Scientist: The target is a DUF1934 domain-containing protein from Paenibacillus, and the binder is a nanobody, numbered sequentially along its chain.

Target: MNEKRRVLIALESKQDGGAKTVQTFRGQFYPKDRSVYVRYDEDDELHGTVRTLLRWTPGELSLTRRGGVESEQTFAAGSRRPGRYRSPHLSFPLETETTELTAEQGGCGLPLTLQWSYTLHIGQQESSRFQLRLHIREDNS

Starting binder: QVQLVESGGGLVQPGRSLRLSCAASGYIFSIDEMAWYRQAPGKQRELVASIIDGVYTAYADSVKGRFTISRDNGKNTVYLQMNSLKPEDTAVYYCNVINRDYWGQGTQVTVSS

Predicted complex (target, then binder):
Amino acid sequence: MNEKRRVLIALESKQDGGAKTVQTFRGQFYPKDRSVYVRYDEDDELHGTVRTLLRWTPGELSLTRRGGVESEQTFAAGSRRPGRYRSPHLSFPLETETTELTAEQGGCGLPLTLQWSYTLHIGQQESSRFQLRLHIREDNS
Amino acid sequence: QVQLVESGGGLVQPGRSLRLSCAASGYIFSIDEMAWYRQAPGKQRELVASIIDGVYTAYADSVKGRFTISRDNGKNTVYLQMNSLKPEDTAVYYCNVINRDYWGQGTQVTVSS
Repeated sequence: MNEKRRVLIALESKQDGGAKTVQTFRGQFYPKDRSVYVRYDEDDELHGTVRTLLRWTPGELSLTRRGGVESEQTFAAGSRRPGRYRSPHLSFPLETETTELTAEQGGCGLPLTLQWSYTLHIGQQESSRFQLRLHIREDNS
Repeated sequence: QVQLVESGGGLVQPGRSLRLSCAASGYIFSIDEMAWYRQAPGKQRELVASIIDGVYTAYADSVKGRFTISRDNGKNTVYLQMNSLKPEDTAVYYCNVINRDYWGQGTQVTVSS
């Protein structure tokens, strides 16, 4: 149950009620007691590798990105949490105001489905609203 | 599957204006920085301007005050308004989502008398 597992990750997102988009990744799943960690990489010819670490516990989800782009975002239903974003060109604090965060998890930890909705606040402004669904399943290939 | 399509390039005289468009199909993840880069013959690709969510922008020193980047929320379209064009602005202009390896095909801008 605490073993590293290879996973396929599907991320669906909508911004401000717009069209749904889907991305897929291959990554690693690390169950640890009450927490789940998921890690995947994105390679960019110009900006290098960006590694995403997702940490989930019941009630709280965090996303940390490191590499050519860095960011930290925390989502917890009913709360507004601080974060940040940094690229070679821009750096600024941000906040995420999360309205819902739900999860469905299989008996052995997978599949795992996370859904959350939040409002992004940048520069003291209410910016965009996002709705996300993350589906993680074992990669048996 | 992100696709980026640039348009609006062309041949113009010095001092004139052009507006470039970049249509991004279907990509949204949490927060994305979108950018225009350019590459002149024999030179490295360089940042021209970048934007997050219409709020924060960055510009190369060589284009400040002449170029304006903007974003159409909900359409995933980024624009580059290029005023007071100079021969030094001649390049292929590329649209990019900075934290993703997604590039368009580029659009040629040529500034010449």

What is the site like?

Colleague: Mostly strands and adjoining loops. The target offers a hydrophobic patch around Tyr85, Leu90, Phe92 and Ile122, and an acidic stretch from Glu42 to Glu45. Structures and outcomes here are computed, not measured, with each replacement's effect inferred from a predicted interface.

Scientist: Do Asp53 to Leu and Tyr56 to Phe together strengthen, weaken or preserve binding?

Colleague: Weaken it, by prediction. In CDR2, Asp53 hydrogen-bonds to target Ser127 and Ser128, while Tyr56 rests on the hydrophobic patch. The variant has no reliable pose, and neither replacement can be singled out.

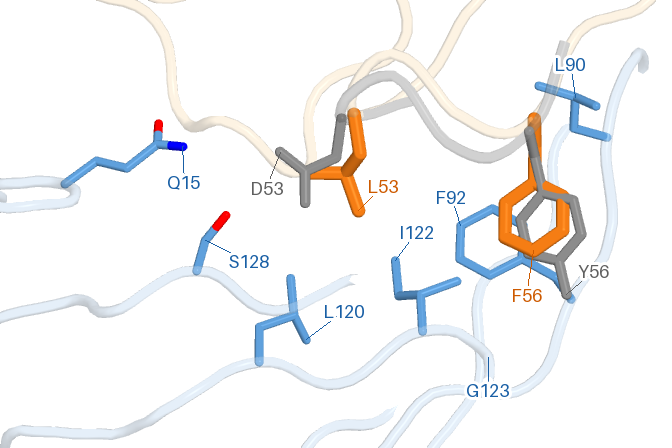
Asp53 to Leu and Tyr56 to Phe near target Phe92 and Ser128, with old side chains gray, new ones orange and target residues blue. Throughout, dashed lines are the polar contacts of just the one model drawn; the discussion ignores those that don't recur across predictions.

Scientist: Is Phe29 to Val deleterious?

Colleague: Severely, in the model. This CDR1 ring lies against target Leu11. With valine the placement becomes uncertain, perhaps because the smaller side chain cannot fill that space.

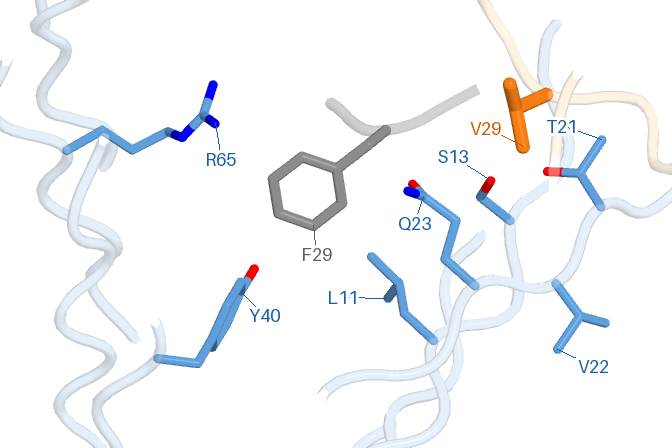
Phe29 to Val, overlaid on the earlier pose, near target Leu11 and Ser13.

Scientist: Does Ser30 to Ile gain or lose affinity?

Colleague: It loses predicted affinity. Serine hydrogen-bonds to target Gln73 and Tyr118. Isoleucine lacks that hydroxyl and meets target Gln15 instead, while neighbouring Phe29 trades target Leu11 for other partners, suggesting a displaced CDR1.

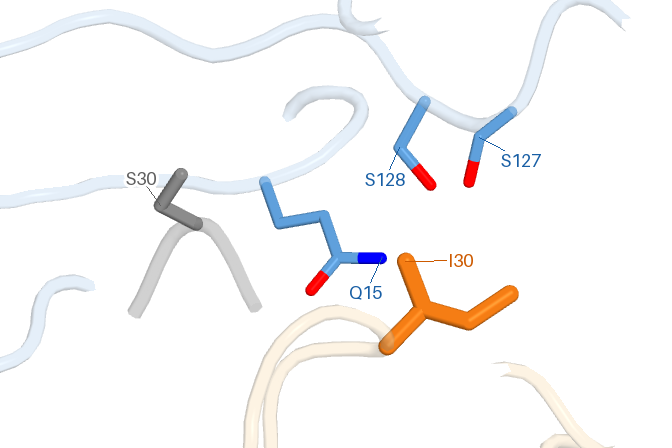
Ser30 to Ile near target Gln15, with the old binder overlaid on the new pose.

Scientist: Does Asn99 to Gly outperform the running best?

Colleague: It does computationally, and is carried forward. In CDR3, asparagine sits against target Arg65 and Val69. Glycine instead makes a backbone hydrogen bond to target His47, and framework Trp103 gains one to target Asp44. Removing the side chain may let the loop settle.

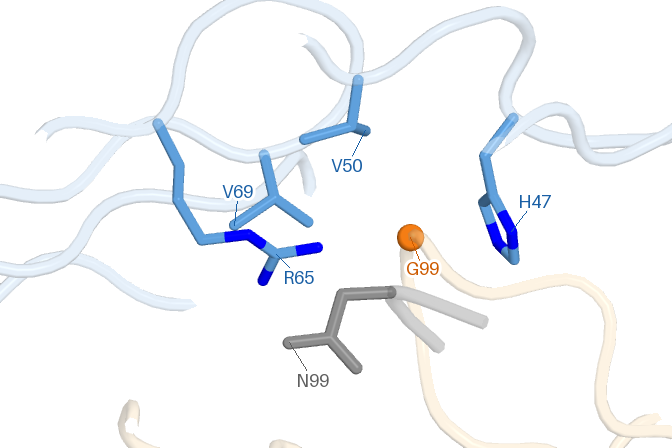
Asn99 to Gly near target His47, Arg65 and Val69.

Scientist: Does Arg100 to Tyr hold on as well?

Colleague: No, far less well, by prediction. Arginine forms a salt bridge with target Glu42, despite lying near target Arg65. Neutral tyrosine cannot supply that pairing, and no dependable pose emerges.

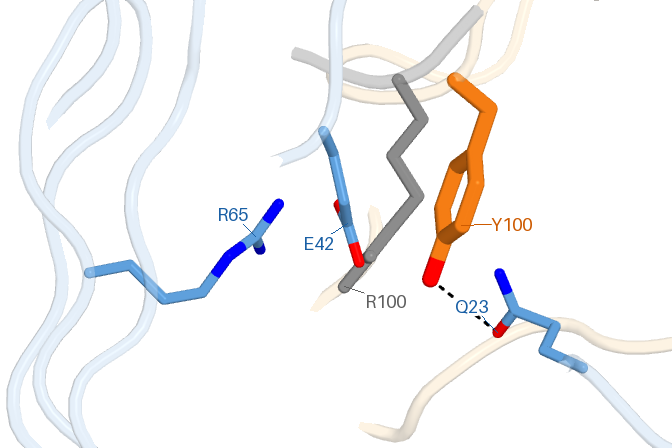
Arg100 to Tyr near target Glu42 and Arg65.

Scientist: Would Val55 to Ser with Thr57 to Lys raise or lower binding?

Colleague: Lower it, the model suggests. Valine has no consistent contact here, and serine only grazes target Gln125. Threonine and lysine both just brush target Leu90, so the contacts leave this unexplained.

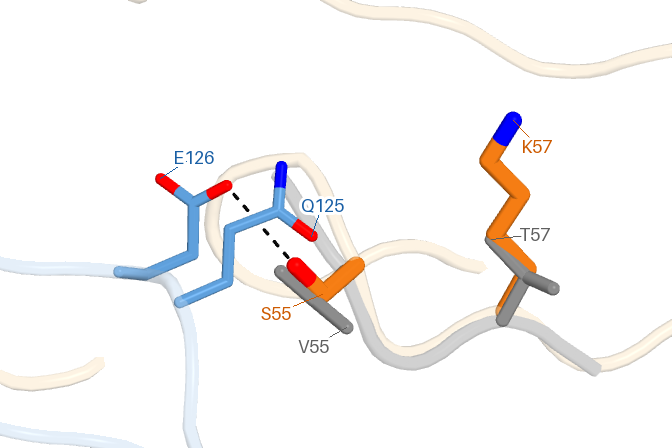
Val55 to Ser and Thr57 to Lys near target Gln125 and Glu126.

Scientist: What is your estimate for Phe29 to Gln with Ile52 to His?

Colleague: Much weaker predicted binding, without a trustworthy pose. Phe29 contacts target Leu11, and Ile52 contacts target Tyr85, Leu90 and Phe92. Both replacements bring polarity to greasy surfaces, so either could be responsible.

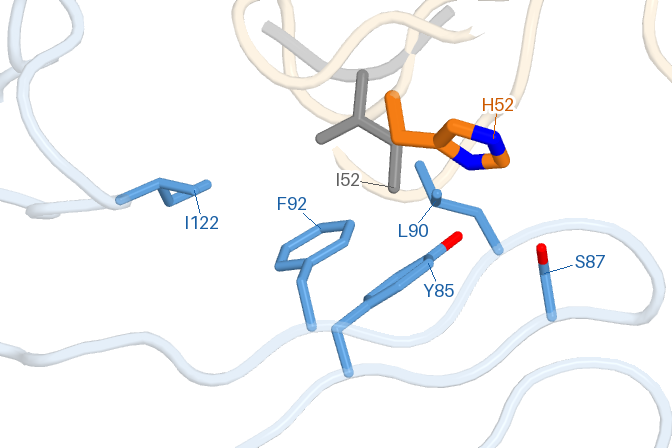
Ile52 to His near target Tyr85, Leu90 and Phe92.

Scientist: Is Asp53 to Phe harmful?

Colleague: Very, by prediction. Aspartate's hydrogen bond to target Ser128 is given up, and the variant cannot be placed reliably. A rigid ring may fit poorly here.

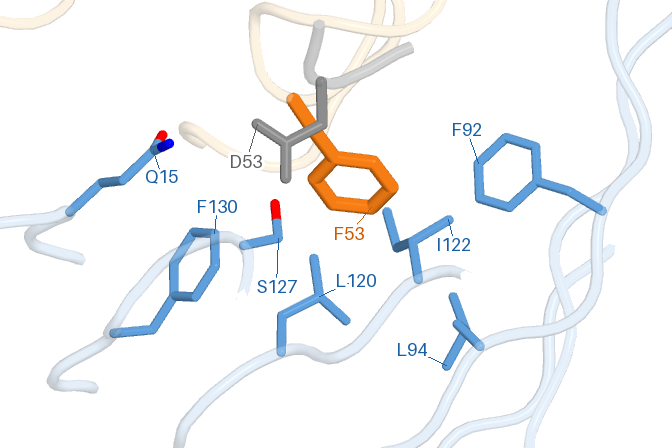
Asp53 to Phe near target Leu120, Ile122 and Ser127.

Scientist: Does Asn96 to Asp lose or gain affinity?

Colleague: It loses modelled affinity. Asparagine skims target Asp44 and His47. Aspartate puts a negative charge beside that Asp44, which also loses its hydrogen bond from binder Trp103. Repulsion is a plausible cause.

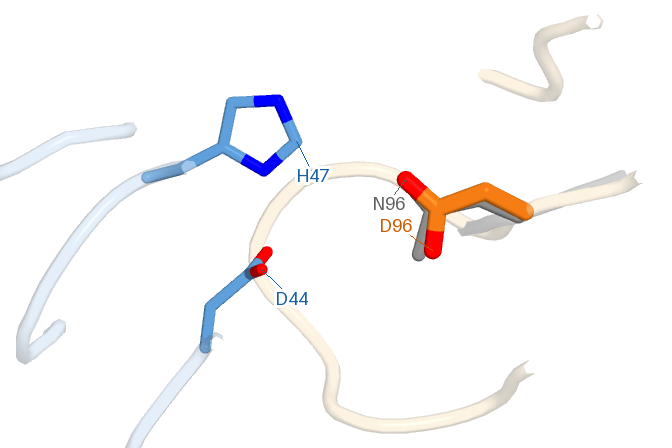
Asn96 to Asp near target Asp44 and His47.

Scientist: Does Phe29 to Asn beat the running best?

Colleague: No, it is predicted to fall far short, with no settled pose. Like valine and glutamine, asparagine lacks the large hydrophobic ring that meets target Leu11.

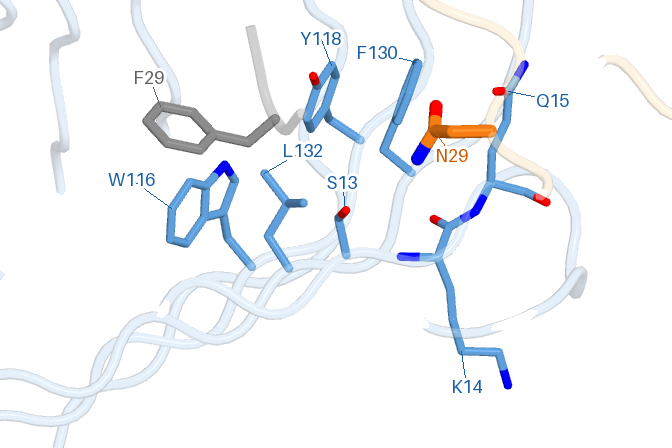
Phe29 to Asn, overlaid on the earlier pose, near target Tyr118 and Phe130.

Scientist: With Ile52 to Phe and Asp53 to Met, does the binder hold on as well?

Colleague: Even better, in the model, and both are kept. Phe52 retains target Tyr85 and Phe92, exchanging Leu90 for Ile122. Met53 trades the bond to target Ser128 for hydrophobic contact with Leu120 and Ile122, perhaps fitting through its flexibility. CDR1 adjusts too, with Phe29 leaving target Leu11. The credit belongs to the pair.

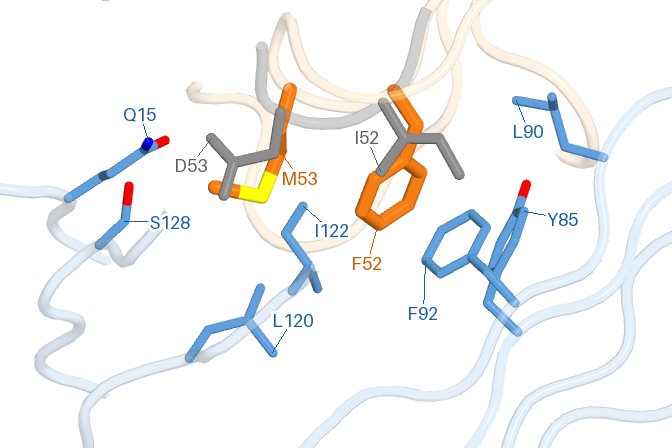
Ile52 to Phe and Asp53 to Met near target Phe92, Leu120 and Ile122.

Scientist: Would Ser30 to Thr raise or lower binding?

Colleague: Neither, by prediction, so serine stays. Both small side chains lie against target Phe130, and the extra methyl seems to add little.

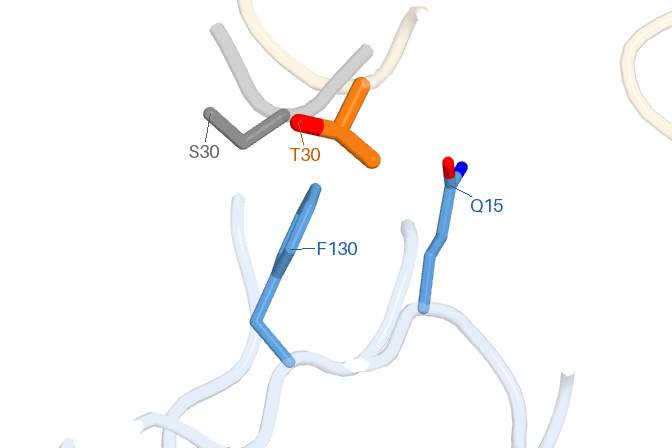
Ser30 to Thr near target Gln15 and Phe130.

Scientist: Do Ser50 to Lys and Ile98 to Leu strengthen or weaken binding?

Colleague: They weaken it greatly, by this estimate, leaving the pose unresolved. Ser50 lightly touches target His89 and Leu90, and Ile98 leans on target His47. Lysine's length or leucine's different branching might interfere.

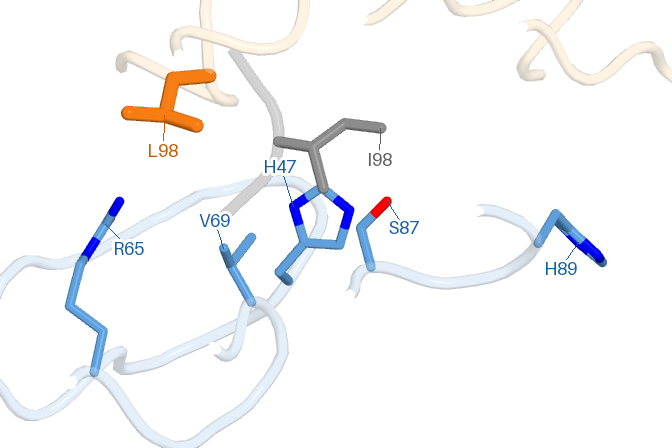
Ile98 to Leu near target His47 and Arg65.

Scientist: Is Phe52 to Leu deleterious?

Colleague: Strongly, by prediction. Leucine keeps target Tyr85 and Phe92 but misses Ile122, as does binder Val55 in this variant. Despite new CDR1 contacts, the ring's reach appears important.

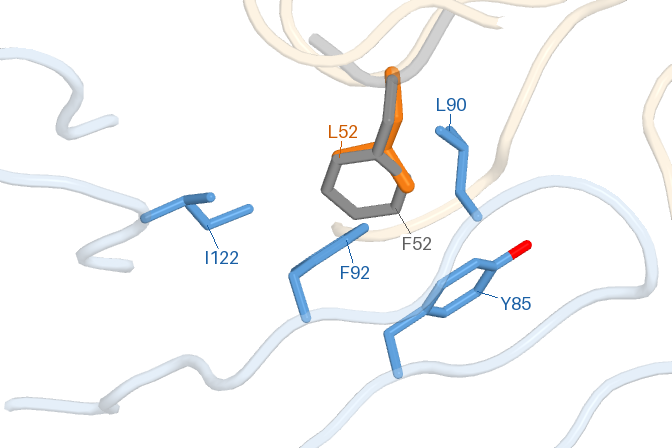
Phe52 to Leu near target Tyr85, Phe92 and Ile122.

Scientist: Does Ile28 to Met with Arg100 to Asn gain or lose affinity?

Colleague: It loses computed affinity. Met28 keeps isoleucine's contact with target Thr21 and adds backbone hydrogen bonds there and to target Ser13. Asn100 forfeits the salt bridge to target Glu42. That loss echoes the tyrosine variant, though its share is not isolated.

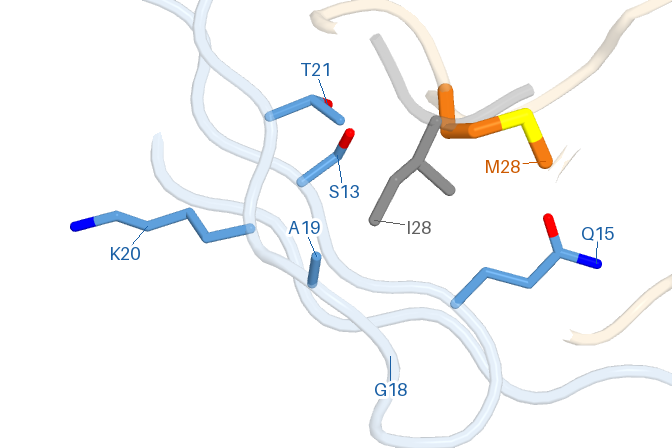
Ile28 to Met near target Ser13 and Thr21.

Scientist: Does Asp101 to Gly outperform the running best?

Colleague: Yes, in the model, and it is carried forward. Aspartate presses against like-charged target Asp44, whereas glycine hydrogen-bonds to it through the backbone. Binder Asn96 also bonds to Asp44, and framework Arg45 gains a salt bridge with target Glu45. Relieved repulsion probably allows this.

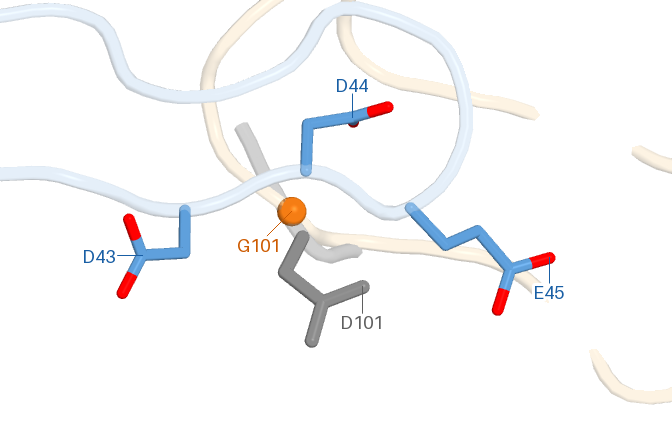
Asp101 to Gly near target Asp44 and Glu45.

Scientist: Does Tyr56 to Asp with Gly101 to Asp hold on as well?

Colleague: Far less well, by prediction. Asp56 still meets target Leu90 and Phe92, but puts a charge where a ring lay. Asp101 faces acidic target Asp44 and Glu45, and binder Asn96 loses its bond to Asp44. Both plausibly contribute.

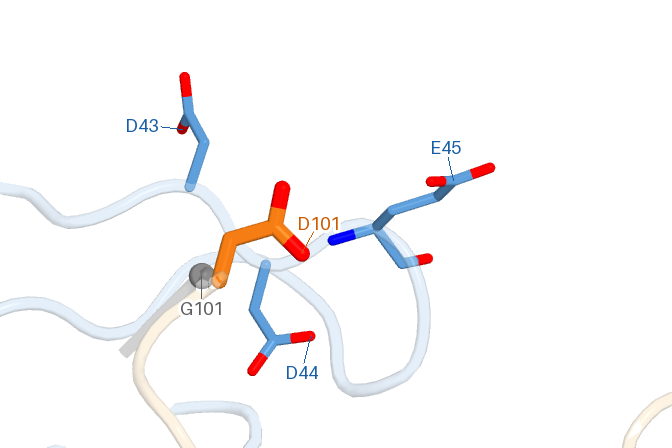
Gly101 to Asp near target Asp43, Asp44 and Glu45.

Scientist: Would Tyr27 to Ala with Gly101 to Asp raise or lower binding?

Colleague: Lower it sharply, the model suggests. Alanine keeps tyrosine's contact with target Gln23 and touches target Thr21, which binder Ile28 releases. Asp101 again puts like charge beside target Asp44, so alanine's own effect is unclear.

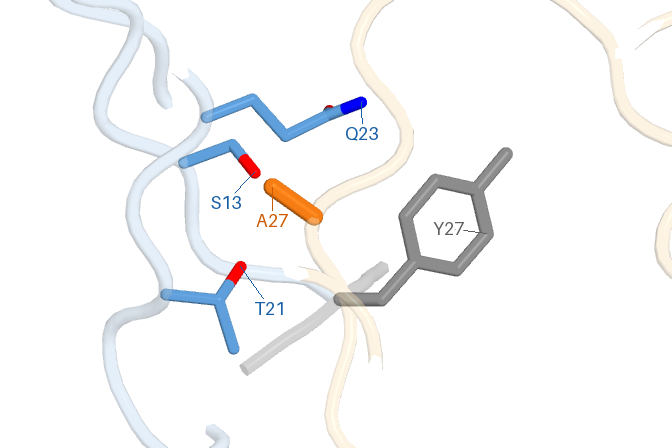
Tyr27 to Ala near target Thr21 and Gln23, with the old binder overlaid on the new pose.

Scientist: Which design is best overall?

Colleague: The one combining Ile52 to Phe, Asp53 to Met, Asn99 to Gly and Asp101 to Gly. It is predicted to bind far better than the start, with a confidently modelled interface.

Final binder: QVQLVESGGGLVQPGRSLRLSCAASGYIFSIDEMAWYRQAPGKQRELVASIFMGVYTAYADSVKGRFTISRDNGKNTVYLQMNSLKPEDTAVYYCNVIGRGYWGQGTQVTVSS

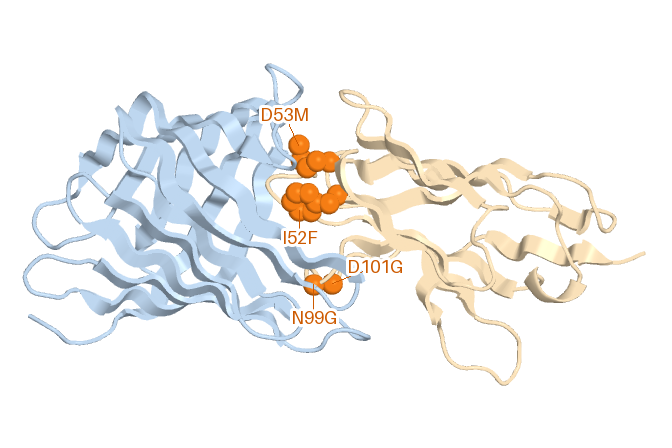
The final complex, with the target pale blue, the binder pale orange and changed side chains as orange spheres.

Scientist: What does this target want from a binder?

Colleague: The predictions favor hydrophobic CDR2 side chains over the target's patch: aromatic Phe52 and Tyr56, with flexible Met53. Binder Glu33 hydrogen-bonds to target Tyr85 and Ser87 alongside, while framework Tyr37 and Trp103 meet the target loop around Leu46. In CDR3, they favor glycines at 99 and 101 for backbone hydrogen bonds, and positive Arg100 for target Glu42.

They disfavor negative charge at binder positions 96 and 101, leucine at 52, phenylalanine at 53 and isoleucine at 30. They also favor keeping Phe29, although its replacements all precede the CDR2 change that ends its contact with target Leu11.